Client: Which surface of the target does this antibody Fv cover? The target is the addiction module toxin RelE from Coriobacteriia.

Target: MNYTEGFLDDAAAIWSERVKRSLVQALAALESFPEIGSTDVADSIRERYGSEVRKMTVGSFILVYEYDRTADEVWVYGLVPMRRAR

Starting design: VH: QVQLVESGGGVVRPGRSLRLSCAASGFTVSSYMMNWVRQAPGKGLEWVAYIGNDPNSKYYRDSVKGRFTISRDDSKNTLYLQMNSLRTEDTAVYYCARYYLGNFRLGENESGMDVWGLGTTVTVSS VL: DIVMTQSPLSLSVTPGEPASISCRSSQSRVNSLSSRYLDWYLQKPGHSPQLLIYLISNRASGVPDRFSGSGSGTEYTLKISRVEAEDVGVYYCMQVRRGIATFGQGTKLEIK

Here is the predicted structure of the unmutated complex.
Amino acid sequence: MNYTEGFLDDAAAIWSERVKRSLVQALAALESFPEIGSTDVADSIRERYGSEVRKMTVGSFILVYEYDRTADEVWVYGLVPMRRAR
Amino acid sequence: QVQLVESGGGVVRPGRSLRLSCAASGFTVSSYMMNWVRQAPGKGLEWVAYIGNDPNSKYYRDSVKGRFTISRDDSKNTLYLQMNSLRTEDTAVYYCARYYLGNFRLGENESGMDVWGLGTTVTVSS
Amino acid sequence: DIVMTQSPLSLSVTPGEPASISCRSSQSRVNSLSSRYLDWYLQKPGHSPQLLIYLISNRASGVPDRFSGSGSGTEYTLKISRVEAEDVGVYYCMQVRRGIATFGQGTKLEIK
């Protein structure tokens, strides 16, 4: 599992212990099921993070990641408040 | 009442094909990761394949890759396993199973293969 | 692929006594995130499997509190504090990594 600096900064800004626990579970789920995230992402998210990203809802945030199936690599790009992901 | 019912098992010779069906009731198959798990006579459980919410998300154990295809028909709420080029080592009871994964938006942590069918028997012999 | 190794493969227990079943994952790099999705299943004689434990230590709905799971890294344990006659069957651990699920070989629990 690969984490960008942008994601690490986003995660470090999280105040809620409940959201932090849900985030850990979501990241663990991606190790097991890398394609569970939706490909139905907003244009603003695709412009910022790339056209091949997937999203997962974690509390009031969306987790933005990409799975490269050929390389078997998961890239975690960001954790964005849902209000900004429209 | 949540239920899974497998069908389509039978006795076939090596090299032939079978198509297994798994009809679901009480829930929508497209909302879950759906699995096939098999058990040879007197042996343990062996995972075969799963299909995710994204119908292009399909995974297979190595020994069945290229021979088996998992699919679903959402209008019939039914999971399928197309089994081609069958071998004697494919002889087993085949279960379908729903994998539940809790909603991270709601902070749920429940998970696992929480609903199983009764199985359908596939026998491959000459 | 992950190999899940259970020990013992067979267990005979006097009713009321404890039982312990271990499961080891062959995962070459220990990753606490991937190791969290470890389940235990029970297959009673003549029945389909049923979920007992998910996420290492959480009991599924309707599972008695005499069942407990623990572990981390590559080592996991299912414990039954007091075995009852209804606990007879074969117990399996299971882990998923990158879409591939792997069951252990199973541990047959019998009443002495």

Consultant: It covers a helix and the following loop, roughly Q25 to I36, plus neighbouring strands. Numbering is sequential along each chain, and binder residues always carry VH or VL. Every structure and change in binding here is computed rather than measured.

Client: Assuming VL N31->L were built, would it beat the starting design?

Consultant: Probably not; it is predicted to fall short. Asparagine grazes target E31, while leucine finds no lasting contact. VL Y37 gains a hydrogen bond to the target's Q25 backbone, but VL R98 loses its salt bridge to E31 and VL R36 leaves A28. The polar asparagine may help position its neighbours.

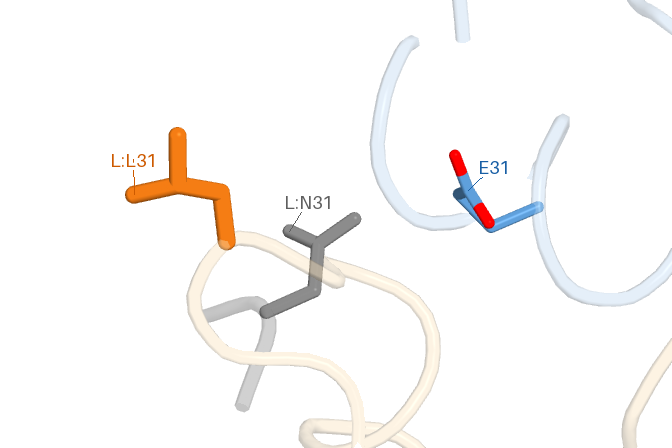
VL N31->L beside target E31, with the old side chain gray, the new one orange and target residues blue. Throughout, dashed lines are the polar contacts of just the one model drawn; the description keeps to bonds found in a majority of the models.

Client: What would you expect VH L101->V to do to binding?

Consultant: I would expect it to strengthen binding. Leucine in this CDR-H3 position rests against target I36, whereas valine touches both I36 and F33. The shorter branched side chain seems to fit this hydrophobic patch better. This variant becomes the parent, the best design so far, on which the next round builds.

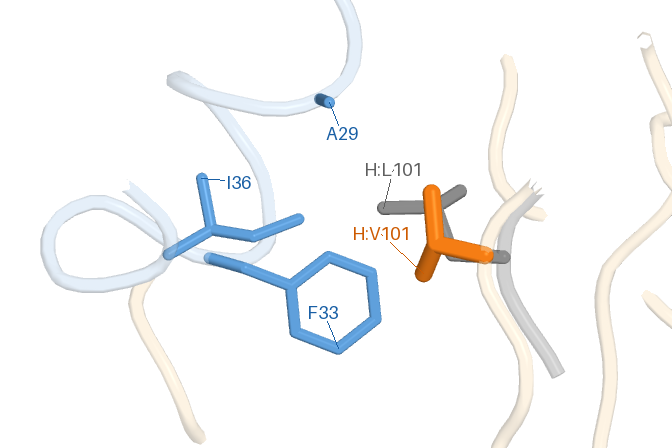
VH L101->V with target A29, F33 and I36.

Client: Does VH M33->I outperform that parent?

Consultant: Yes, it is predicted to, and it carries forward. Methionine in CDR-H1 reaches target F33 and I36; isoleucine keeps only F33, against which VH Y50 also settles. A less flexible side chain may pack around the aromatic ring at a lower cost in lost motion.

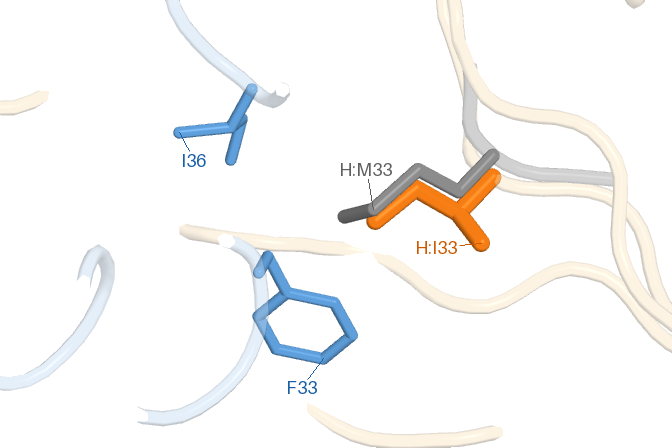
VH M33->I with target F33 and I36.

Client: Would VL L33->V beat the parent?

Consultant: Probably not; it is predicted to bind less well. This CDR-L1 leucine lies against A28 on the target helix. Valine only brushes E31, and VL S34 loses its own contact with E31. Valine may be too short to reach the helix properly.

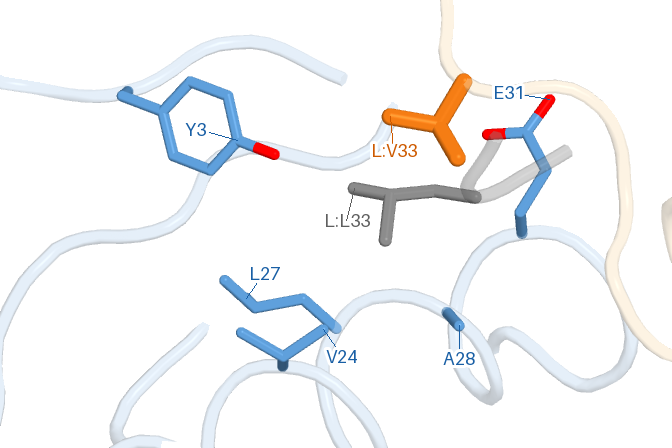
VL L33->V with target L27, A28 and E31.

Client: What might VL L33->I do?

Consultant: It is expected to weaken binding greatly. Isoleucine keeps target A28 and adds L27, so the contacts don't explain the drop. Like valine, it branches close to the backbone, which this loop may accommodate poorly.

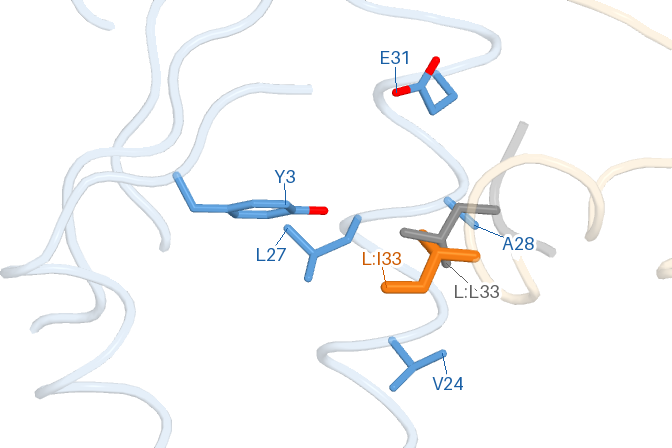
VL L33->I with target L27, A28 and E31.

Client: Does VL G99->S outperform the parent?

Consultant: Yes, in the predictions, so it is kept. Both residues make the same backbone hydrogen bond from CDR-L3 to target S32. Elsewhere, VH Y59 gains packing against E35, while VL R98 loses packing against E31. Serine is less flexible than glycine and may steady the loop.

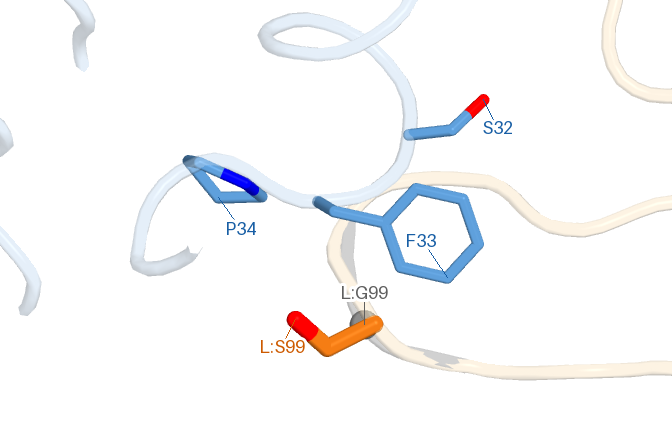
VL G99->S with target S32, F33 and P34.

Client: If VL L33->S were built, would it beat this new parent?

Consultant: Probably not; it is expected to fall short. Serine gives up target A28 and makes no stable contact. VL S34 and VL R97 lose hold of E31, and VL R98 loses its hydrogen bond to the D72 backbone. Taken together, the substitutions suggest that leucine's particular shape matters here.

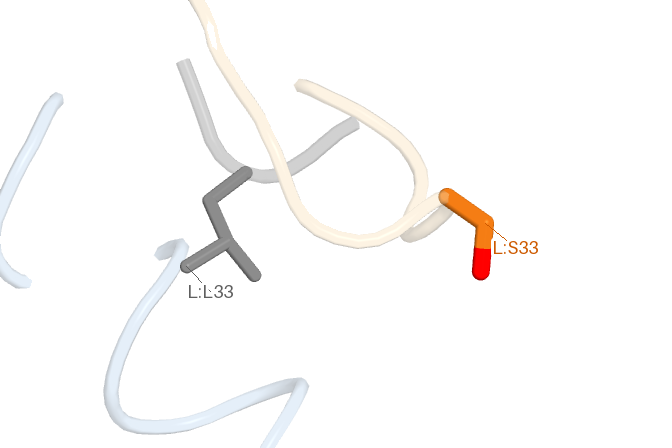
VL L33->S, with the old binder laid onto the new pose and no target residue close enough to draw.

Client: What would you expect VL A101->F to do to binding, if anything?

Consultant: Probably nothing. Alanine in CDR-L3 has no persistent contact, and phenylalanine reaches target F33. Several binder residues already surround that ring, so another may add little. The parent keeps alanine.

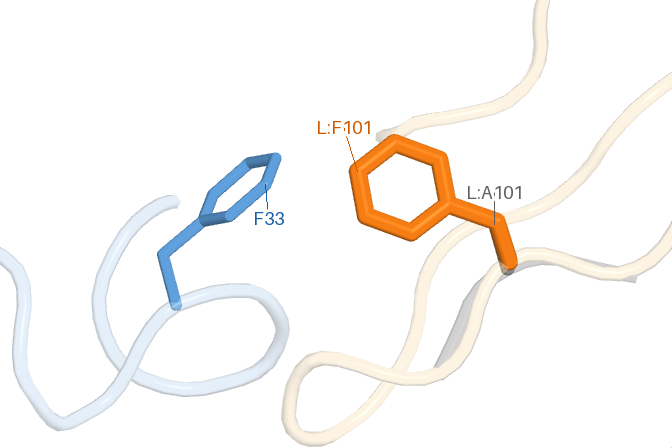
VL A101->F with target F33.

Client: Does VL Y37->W outperform the parent?

Consultant: No, it is predicted to underperform badly. Both rings in CDR-L1 touch target A28, A29, S32 and F33. However, hydrogen bonds disappear between VH R105 and T57, and between VL R98 and D72. The larger ring may disturb how both chains sit on the target.

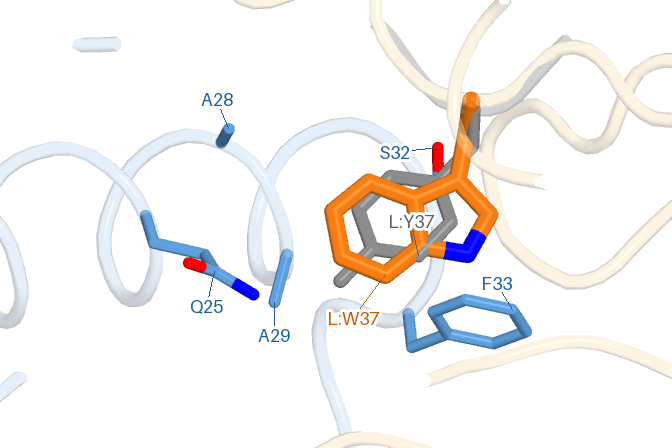
VL Y37->W with target A28, A29, S32 and F33.

Client: Would a VL R98->Y variant beat the parent?

Consultant: Probably not; it is predicted to fall far short. This CDR-L3 arginine forms salt bridges with target E31 and D72, lies against P34, and pairs its backbone with E31 and S32. Tyrosine merely skims E31 and S32, and new hydrogen bonds from VL S34 to E31 don't compensate. This acidic patch appears to need the long, positive side chain.

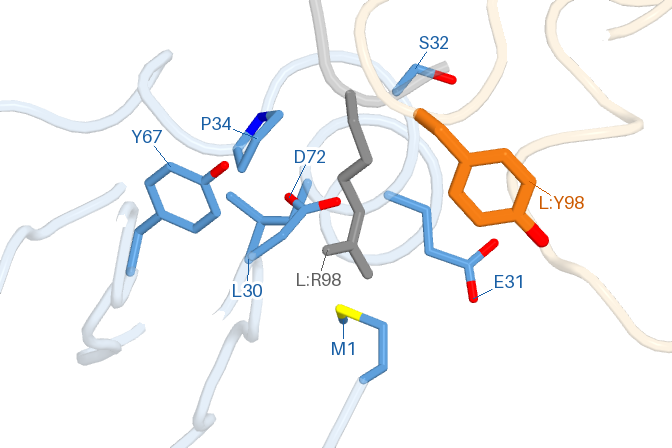
VL R98->Y with target E31, S32, P34 and D72.

Client: How would you expect VH N109->D to affect binding?

Consultant: Probably not at all, so the parent stays. Either residue in this CDR-H3 position only grazes target Q25, and the added negative charge has no evident partner.

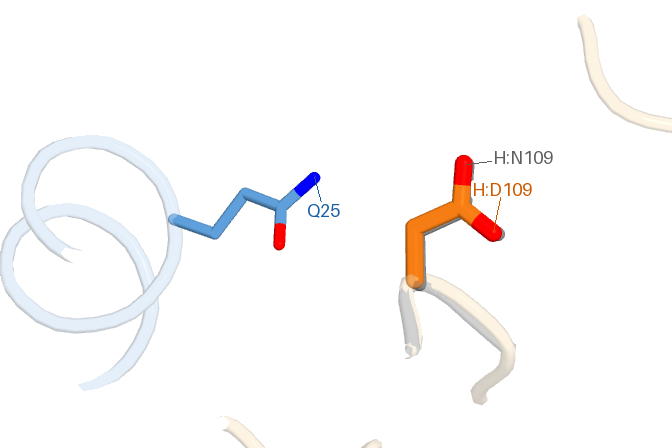
VH N109->D with target Q25.

Client: Does VL R97->G do better than the parent?

Consultant: No, its modelled binding is much weaker. The salt bridge to target E31 goes, leaving glycine faintly touching S32. Farther away, VH R105 loses its backbone bond to T57 and VH Y59 its packing against E35. Lost charge and a looser CDR-L3 could both contribute.

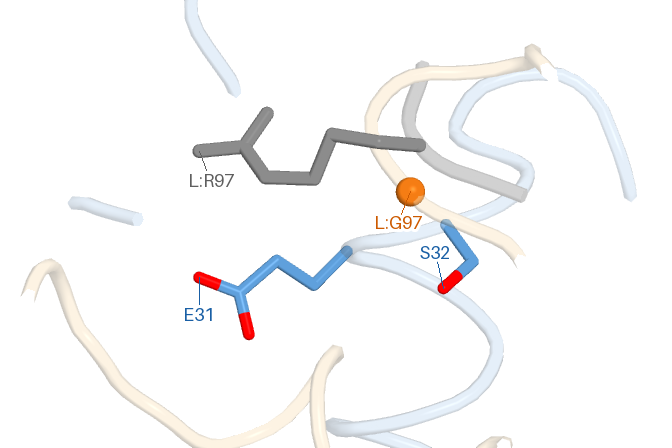
VL R97->G with target E31 and S32.

Client: Assuming VH R105->A were built, would it beat the parent?

Consultant: Probably not; they are predicted to be even, and the mutation isn't kept. Alanine preserves both the backbone hydrogen bond and the packing with target T57. This CDR-H3 arginine seems to work mainly through its backbone, with little need for its charged tip.

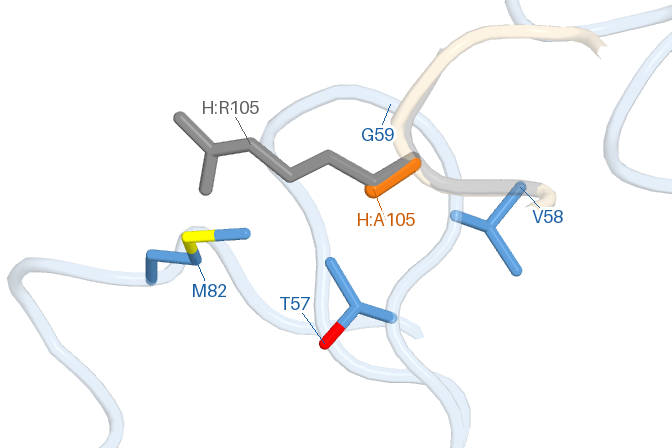
VH R105->A with target T57, V58, G59 and M82.

Client: What would VL S99->W do to binding?

Consultant: It is expected to weaken it. Tryptophan keeps the backbone bond to target S32 and adds contact with P34 and Y67, while VH K58 loses its backbone hydrogen bond to R69. Fitting such a bulky ring may cost more than the extra packing returns.

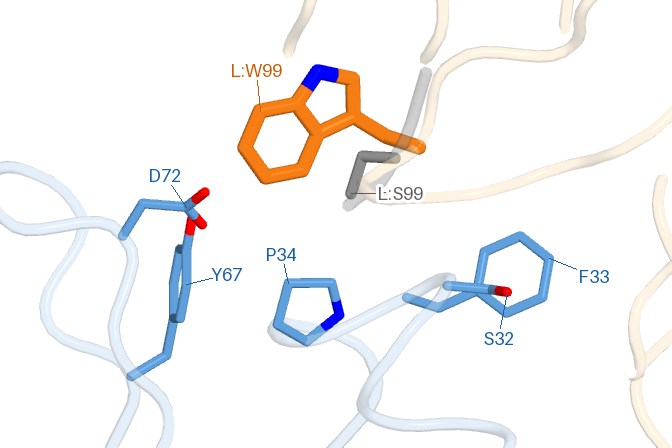
VL S99->W with target S32, P34 and Y67.

Client: Does VL Y37->R outperform the parent?

Consultant: No, it is expected to bind far less well. Of tyrosine's contacts with target A28, A29, S32 and F33, arginine retains only A29. VH K58 and VH Y59 also lose contacts with R69. A flexible, charged side chain is probably a poor match for this largely nonpolar surface.

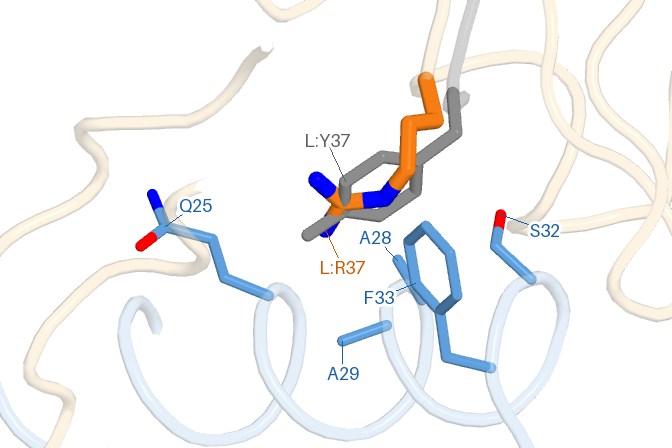
VL Y37->R with target A28, A29, S32 and F33.

Client: Would VL S99->H beat the parent?

Consultant: Probably not; they are predicted to be about level, so serine stays. Histidine keeps the bond to target S32, touches P34 and Y67, and hydrogen-bonds to E35. Meanwhile VH K58 and VH Y59 lose contacts with R69, so gains and losses may cancel.

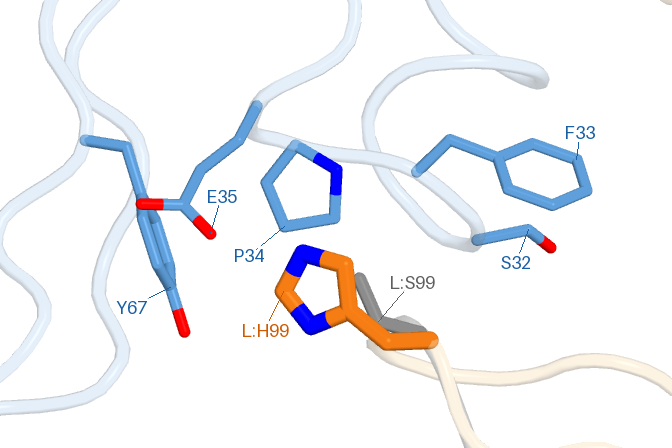
VL S99->H with target S32, P34, E35 and Y67.

Client: Which design ranks best overall?

Consultant: The one carrying VH M33->I + VH L101->V + VL G99->S. It is predicted to bind far better than the start, with a confidently modelled interface.

Final design: VH: QVQLVESGGGVVRPGRSLRLSCAASGFTVSSYIMNWVRQAPGKGLEWVAYIGNDPNSKYYRDSVKGRFTISRDDSKNTLYLQMNSLRTEDTAVYYCARYYVGNFRLGENESGMDVWGLGTTVTVSS VL: DIVMTQSPLSLSVTPGEPASISCRSSQSRVNSLSSRYLDWYLQKPGHSPQLLIYLISNRASGVPDRFSGSGSGTEYTLKISRVEAEDVGVYYCMQVRRSIATFGQGTKLEIK

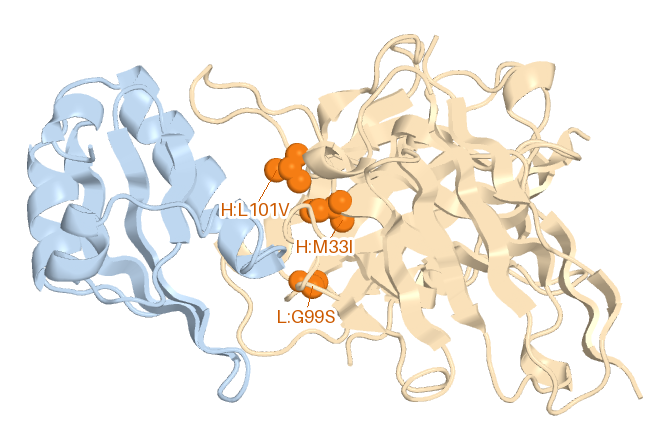
The whole final complex, with the target pale blue, the binder pale orange and side chains that differ from the start as orange spheres.

Client: What does this target want from a binder?

Consultant: The predictions favor compact, branched hydrophobic residues around target F33 and I36, namely VH I33 and VH V101. They favor positive charge at the acidic patch, with VL R97 facing E31 and VL R98 bridging E31 and D72. Along the helix they prefer VL L33 and VL Y37. At VL position 99, serine or histidine does better than glycine or tryptophan, while VH position 105 accepts alanine with its backbone bond intact.

VH F104 also lies between the target's helix and strand, and CDR-H2 supplies polar contacts to E35, R54 and R69, though no round tests those positions.

The predictions argue against removing either CDR-L3 arginine or replacing VL L33 or VL Y37, even with similar residues. They also give no reason to add bulk simply to touch more of the target.